# Mutating a minibinder against a bacterial DUF192 domain-containing protein

The target is a bacterial DUF192 domain-containing protein.

Target sequence: MRLLYNDKEIVLYECKSFFSRLKGFMFTKNIDKALLFDRCNSIHTFFMKENIDVIMCDKDNNILYYYKDLGKNKVILPKKNVRKVFETPSNYFDIEIGKKMIISEN

Starting minibinder: LMRRFRRALVRLLRKYKEPGVVDITPKQFLEAAKKAAREIGVPVPDDPASEAADLALALGAITAPGPGFDDDVED

The predicted pose of the binder on its target:
């Protein structure tokens, strides 16, 4: 899978299992991919080695919340209408609230 | 059980912080998780040997997939 926004793209991994969703980018350096958490409206940044961008979307991939360059030791509590969460390298996309994220199966 | 635990944990975290982003240490988060478990009737021994598993369960609850999203937000 790939995550697309405007004229940029990145490799996208979906965290499906309990452990992969728990871990996310924990202990990870040199983040070079994005994560998808489907059916998700909250996240944590415990044990993160790098700051990340967090992009929270509704069921149709409309961007509802954007947390740029988010540091460790945070919990984003459940947000209204959020159904998908993307985690990307810090400052990778130039995100605007109300735009859409695009998921490509390639 | 996970949904009840998650609901209790989220509610307790909201009490510590406003707005919706909580700045919290792993230790403080674990203590909130233990309190949430006790509130829903799950025994949590005060045993350092279980803390890694307790922490993992609490972290997993934050990102657990749900159908019960709306219940978590309105508080």
């Amino acid at each position: 899978m790939r995550l697309l926004y405007n004229d940029k793209e990145i490799v996208l991994y979906e965290c499906k299992s309990f452990f992969s969703r728990l871990k996310g980018f924990m202990f990870t350096k040199n983040i070079d991919k994005a994560l998808l958490f489907d059916r998700c409206n909250s996240i944590h940044t415990f044990f993160m080695k790098e700051n990340i961008d967090v992009i929270m979307c509704d069921k149709d991939n409309n961007i509802l919340y954007y947390y740029k360059d988010l540091g460790k030791n945070k919990v984003i509590l459940p947000k209204k209408n959020v159904r998908k969460v993307f985690e990307t390298p810090s400052n990778y996309f130039d995100i605007e609230i109300g735009k859409k994220m695009i998921i490509s199966e390639n | 059980l996970m949904r009840r635990f998650r609901r209790a944990l989220v509610r307790l975290l909201r009490k510590y912080k406003e707005p919706g982003v909580v700045d919290i240490t792993p230790k403080q988060f674990l203590e909130a998780a233990k309190k949430a478990a006790r509130e829903i009737g799950v025994p949590v021994p005060d045993d350092p040997a279980s803390e890694a598993a307790d922490l993992a369960l609490a972290l997993g609850a934050i990102t657990a997939p749900g159908p019960g999203f709306d219940d978590d937000v309105e508080d």

All structures and changes in binding described here are computed predictions, with no measurement to confirm them.

## Step 1: Tryptophan in place of Phe29

Phe29, in the binder's second helix, rests against target Phe46 and Val75. Tryptophan here is expected to hurt binding, so the starting sequence remains the working design. The larger ring keeps these neighbors and also reaches target His44, but its bulk may fit the space less well.

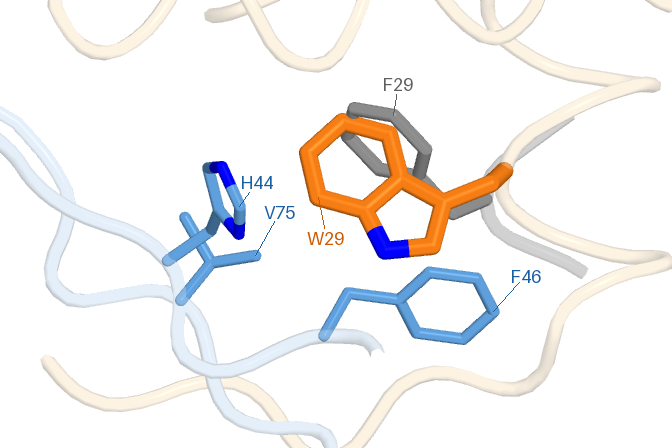
Tryptophan in place of Phe29 near target His44, Phe46 and Val75, with the old side chain gray, the new one orange and target residues blue. Only one of the repeated predictions is pictured each time, with dashes for its possible hydrogen bonds; the description keeps to bonds found in a majority of the models.

## Step 2: Leucine in place of Ile24, methionine in place of Leu59

Binder loop residue Ile24 touches target Phe46 and forms a backbone hydrogen bond with target Asn73. Leu59, in the binder's third helix, meets target His44, Phe46 and Phe47. The pair is expected to help, and both mutations enter the working design.

The old contacts persist, while Leu24 adds target Val75 and Met59 adds target Leu22 and Met26. Fuller coverage of this nonpolar surface is a plausible reason, though neither mutation can be credited alone.

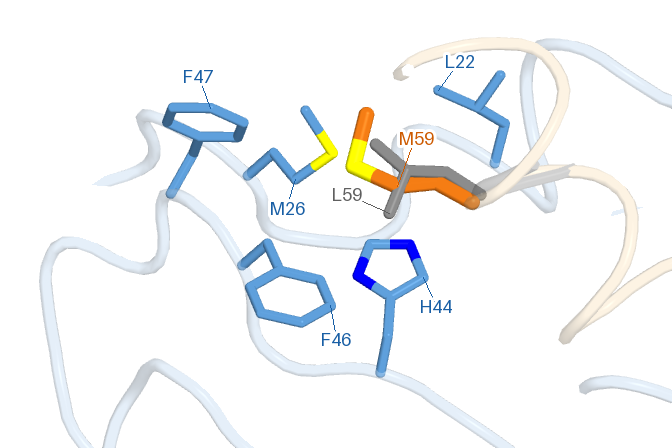
Methionine in place of Leu59, with target Leu22, Met26, His44, Phe46 and Phe47.

## Step 3: Phenylalanine in place of Pro26

Pro26, in the binder's second helix, lies against target Phe46 and Phe47. The mutation is expected to hurt, and proline stays. Phenylalanine reaches only target Phe47, and binder Met59 also loses touch with target Phe46. A compact ring probably nests against these aromatic side chains more easily.

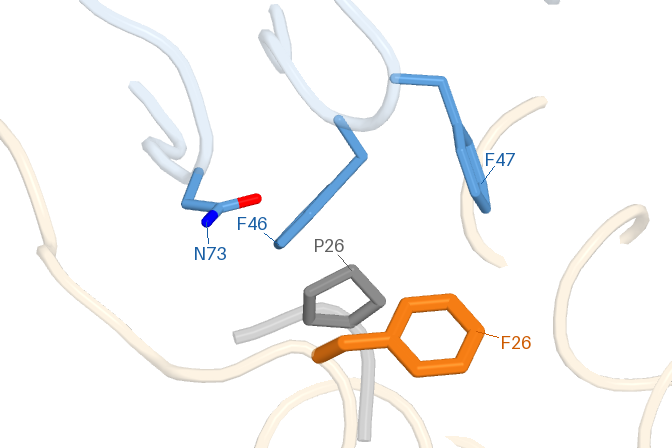
Phenylalanine in place of Pro26, with target Phe46, Phe47 and Asn73.

## Step 4: Tyrosine in place of Gly20

Gly20, in a binder loop, makes a backbone hydrogen bond with target Leu77. Tyrosine is expected to make little difference and is not adopted. The bond survives and the ring meets target Lys79, a contact that apparently adds little.

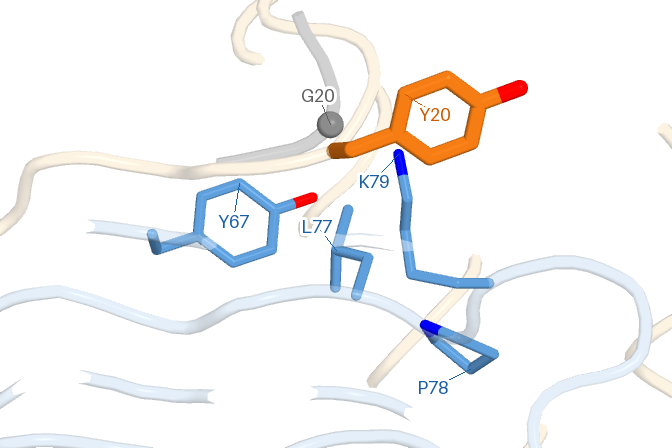
Tyrosine in place of Gly20, with target Tyr67, Leu77, Pro78 and Lys79.

## Step 5: Valine in place of Gly60

In the binder's third helix, Gly60 only grazes target Phe18 and Leu22. Valine is expected to hurt, so glycine remains.

Valine contacts both residues, and binder Ala56 gains target Leu22. However, binder Met2 loses target Phe18, and binder Thr63 no longer rests against target Arg21. The added bulk may nudge the helix out of position.

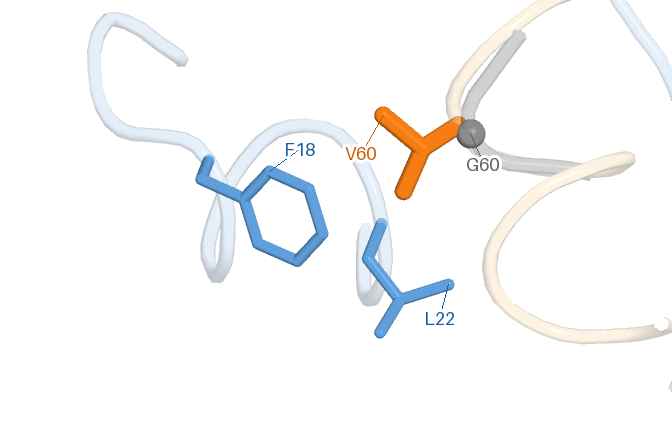
Valine in place of Gly60, with target Phe18 and Leu22.

## Step 6: Asparagine in place of Val10, histidine in place of Val21

Val10, in the binder's first helix, touches target Pro78, while binder loop residue Val21 lies against target Tyr67 and Lys74. Together the mutations are expected to hurt badly, and both are dropped.

The complex cannot be modelled reliably, so the new contacts are unknown. Making two nonpolar contact residues polar is a likely cause, but their effects cannot be separated.

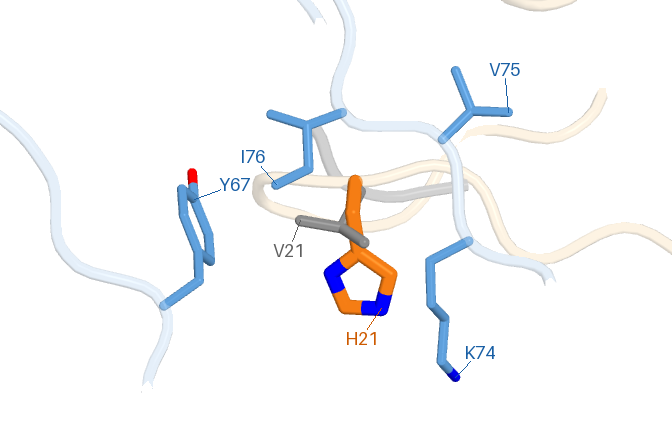
Histidine in place of Val21, with target Tyr67, Lys74, Val75 and Ile76.

## Step 7: Glutamate in place of Asp70

Asp70, in the binder's tail, forms a salt bridge with target Arg83. Predicted binding is about the same with glutamate, and aspartate stays.

The longer side chain finds no stable partner. Binder Asp72 gains a hydrogen bond to target Asn41, and binder Thr63 loses target Phe37. The salt bridge may be dispensable, or the new bond may offset its loss.

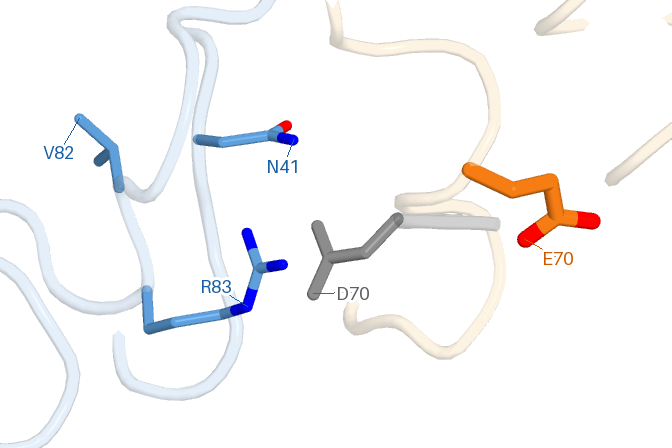
Glutamate in place of Asp70, with target Asn41, Val82 and Arg83.

## Step 8: Arginine in place of Pro65

Pro65, just past the binder's third helix, touches target Arg21. Arginine is expected to be neutral and is not kept. It forms a salt bridge with target Glu14 but also lies against the positively charged target Arg21 and Arg39, so attraction and repulsion may cancel.

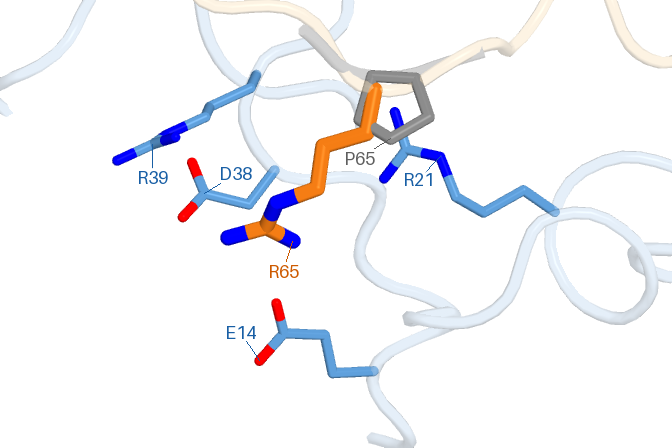
Arginine in place of Pro65, with target Glu14, Arg21, Asp38 and Arg39.

## Step 9: Isoleucine in place of Met59

Binder Met59 spans target Leu22, Met26, His44, Phe46 and Phe47. Isoleucine is expected neither to help nor to hurt, so methionine stays. The branched side chain keeps all these partners except target Met26, which suggests that this contact is optional while the rest of the patch is covered.

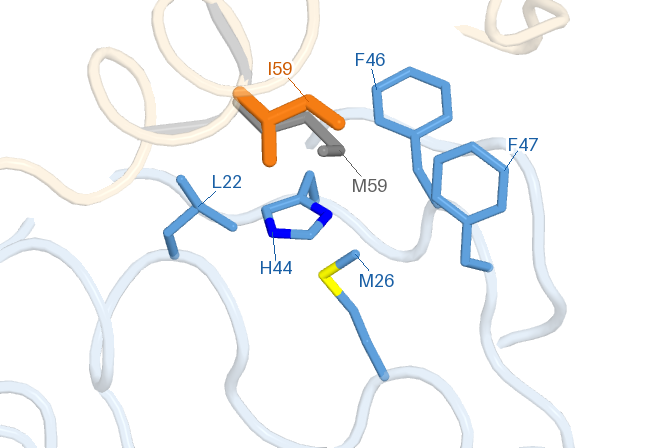
Isoleucine in place of Met59, with target Leu22, Met26, His44, Phe46 and Phe47.

## Step 10: Glutamate in place of Arg6, valine in place of Ile62

Arg6, in the binder's first helix, hydrogen-bonds to target Asn41 and Ser42. Ile62, in its third helix, touches target Ser42, Ile43 and Val75, and its backbone bonds to that serine. This pair is expected to hurt severely and is discarded.

No dependable model of the complex emerges. Glutamate cannot donate hydrogen bonds as arginine does, and the shorter valine may leave a gap. Either or both could be responsible.

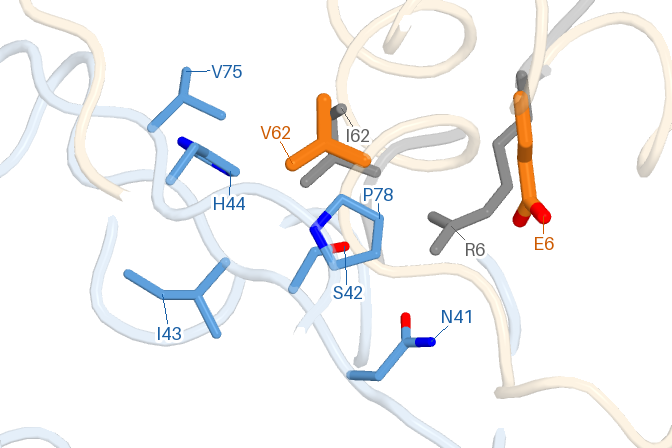
Valine in place of Ile62 and glutamate in place of Arg6, with target Asn41, Ser42, Ile43 and Val75.

## Step 11: Isoleucine in place of Met59, glutamine in place of Ala64

Binder Met59 covers the patch around target Leu22 and Phe46, while binder loop residue Ala64 only brushes target Arg21 and Arg39. The combination is expected to hurt, leaving the working design unchanged.

Ile59 lacks target Leu22 and Met26, and Gln64 meets target Phe18. Binder Thr63 loses target Phe37 and Ile43, along with its hydrogen bond to the backbone of target Arg21. Since isoleucine alone is neutral, glutamine or the pairing probably causes the harm, perhaps by unseating Thr63.

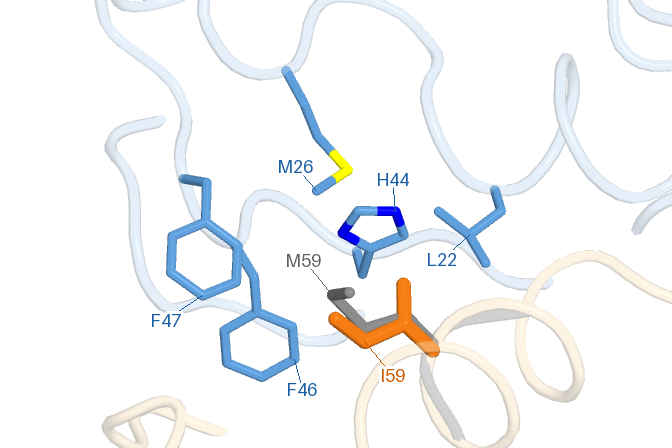
Isoleucine in place of Met59, shown beside target Leu22, Met26, His44, Phe46 and Phe47.

## Step 12: Glutamate in place of Val21, glutamine in place of Asp70

Binder Val21 touches target Tyr67 and Lys74, and binder Asp70 pairs with target Arg83. Little net change is expected, and neither mutation is kept.

Glu21 gives up target Tyr67 and forms a salt bridge with target Lys74, while Gln70 trades the old salt bridge for contact with target Arg39. Binder Thr63 and Val73 lose target Phe37 and Pro78, respectively. Gains and losses may balance.

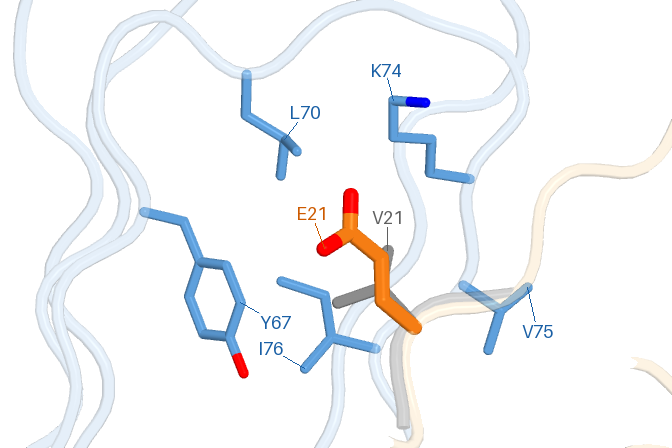
Glutamate in place of Val21, with target Tyr67, Leu70, Lys74, Val75 and Ile76.

## Step 13: Threonine in place of Met59

Binder Met59 reaches across target Leu22, Met26, His44, Phe46 and Phe47. Threonine is expected to hurt greatly, and methionine is retained.

Of those partners only target His44 remains, and other contacts slip, including binder Pro26 with target Phe47. Isoleucine is also branched yet tolerated, so threonine is probably too small and polar for this patch.

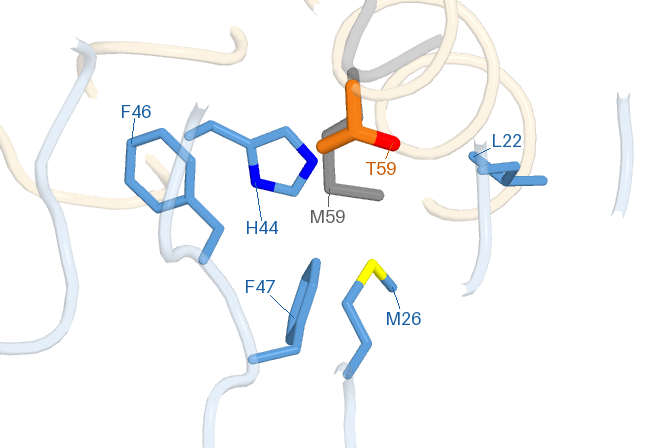
Threonine in place of Met59, with target Leu22, Met26, His44, Phe46 and Phe47.

## Step 14: Glutamine in place of Pro67

Pro67, in the binder's tail, makes only glancing contact with target Arg39. No real change in binding is expected, and proline stays. Glutamine is just as peripheral, which may explain the tolerance, although binder Val73 loses target Pro78.

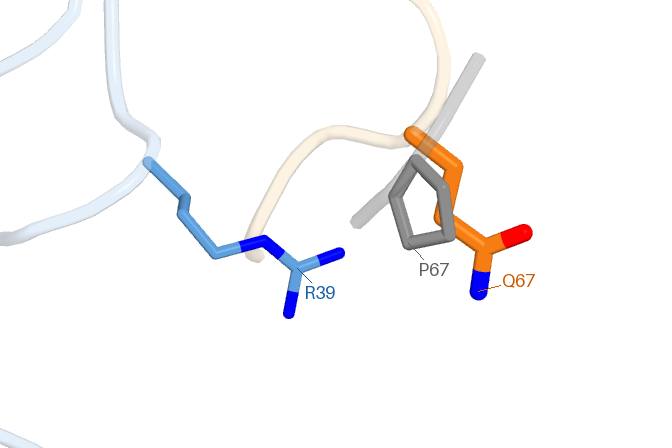
Glutamine in place of Pro67, with target Arg39.

## Step 15: Valine in place of Asp23

Binder loop residue Asp23 lies along target Lys74 and forms a salt bridge with it. Valine is expected to help and joins the working design.

It still touches the lysine, but the salt bridge goes and binder Leu24 loses target Val75, so the contacts do not explain the gain. Valine favors extended backbones and may steady this stretch, where binder Val22 and Leu24 hydrogen-bond to the target's backbone.

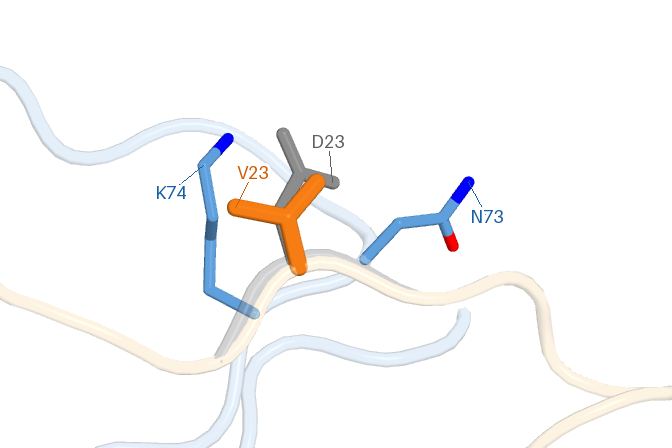
Valine in place of Asp23, with target Asn73 and Lys74.

## Step 16: Isoleucine in place of Leu13

Leu13, in the binder's first helix, leans on target Leu77. Its isomer is expected to help, and the mutation is carried forward.

Ile13 touches target Val75 as well as Leu77, while binder Phe29 loses target Val75 and binder Pro65 loses target Arg39. Branching nearer the backbone may suit the shape of this nonpolar surface better.

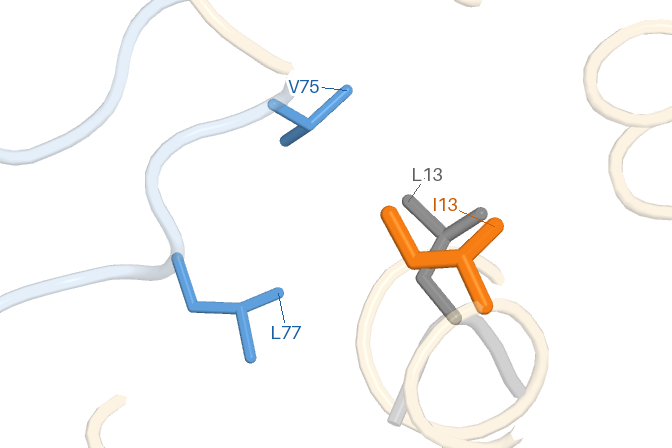
Isoleucine in place of Leu13, with target Val75 and Leu77.

## Step 17: Aspartate in place of Gly20

In the current working design, Gly20 only skims target Tyr67 and Lys79. Aspartate is expected to hurt and is left out.

It makes no firmer contact, while binder Arg14 loses target Leu77 and binder Phe69 loses a backbone hydrogen bond to target Asn41. Tyrosine is tolerated here in an earlier working design, so charge or backbone preference seems a likelier cause than size.

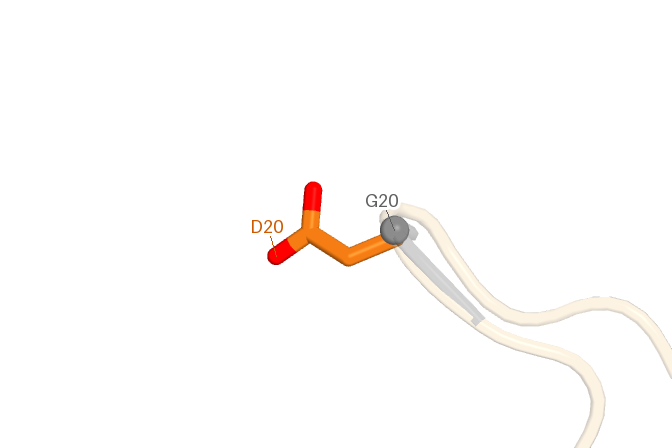
Aspartate in place of Gly20, with no target residue near enough to draw.

## Step 18: Glycine in place of Pro19

Pro19, in the loop after the binder's first helix, has no lasting contact with the target. Glycine is expected to help and is adopted.

It has no stable partner either, but contacts shift elsewhere. Binder Glu74 meets target Leu77 and forms a backbone hydrogen bond with target Pro78, which binder Asp72 releases. Binder Pro65 regains target Arg39. The effect appears indirect: a more flexible loop may let the tail settle against the target.

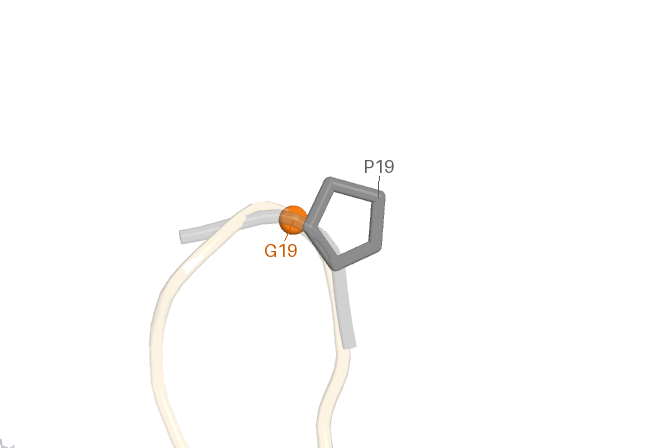
Glycine in place of Pro19, with no target residue close enough to show.

## The final design

The best design overall carries isoleucine in place of Leu13, glycine in place of Pro19, valine in place of Asp23, leucine in place of Ile24 and methionine in place of Leu59. It is predicted to bind far better than the starting design, and its interface is modelled with confidence.

Final sequence: LMRRFRRALVRLIRKYKEGGVVVLTPKQFLEAAKKAAREIGVPVPDDPASEAADLALAMGAITAPGPGFDDDVED

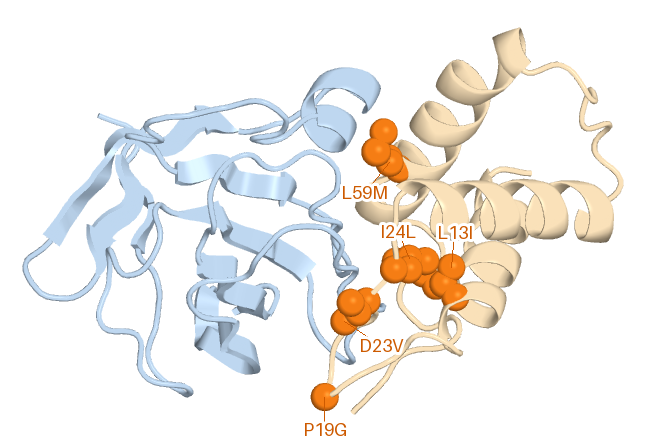
The final complex, with the target pale blue, the binder pale orange and the side chains that differ from the start as orange spheres.

## What this target wants from a binder

The predictions favor well-fitted nonpolar side chains on two target surfaces. For the patch around target Leu22, His44, Phe46 and Phe47, they favor methionine or isoleucine at binder position 59, supported by binder Pro26, Phe29 and Gly60. Along target Lys74, Val75 and Leu77, they favor binder Ile13 and a nonpolar stretch from Val21 to Leu24 that pairs with the target's backbone, with valine at position 23 and a flexible glycine at 19.

Binder Arg6, Ile62 and Thr63 supply hydrogen bonds around target Arg21, Asn41 and Ser42. They seem worth preserving, as does binder Val10, though none is mutated alone. Salt bridges at the edge of the interface bring no clear predicted benefit.

The predictions argue against a small polar residue at binder position 59, extra bulk at 26, 29 or 60, and aspartate at 20. They also disfavor three binder combinations: Asn10 with His21, Glu6 with Val62, and Ile59 with Gln64.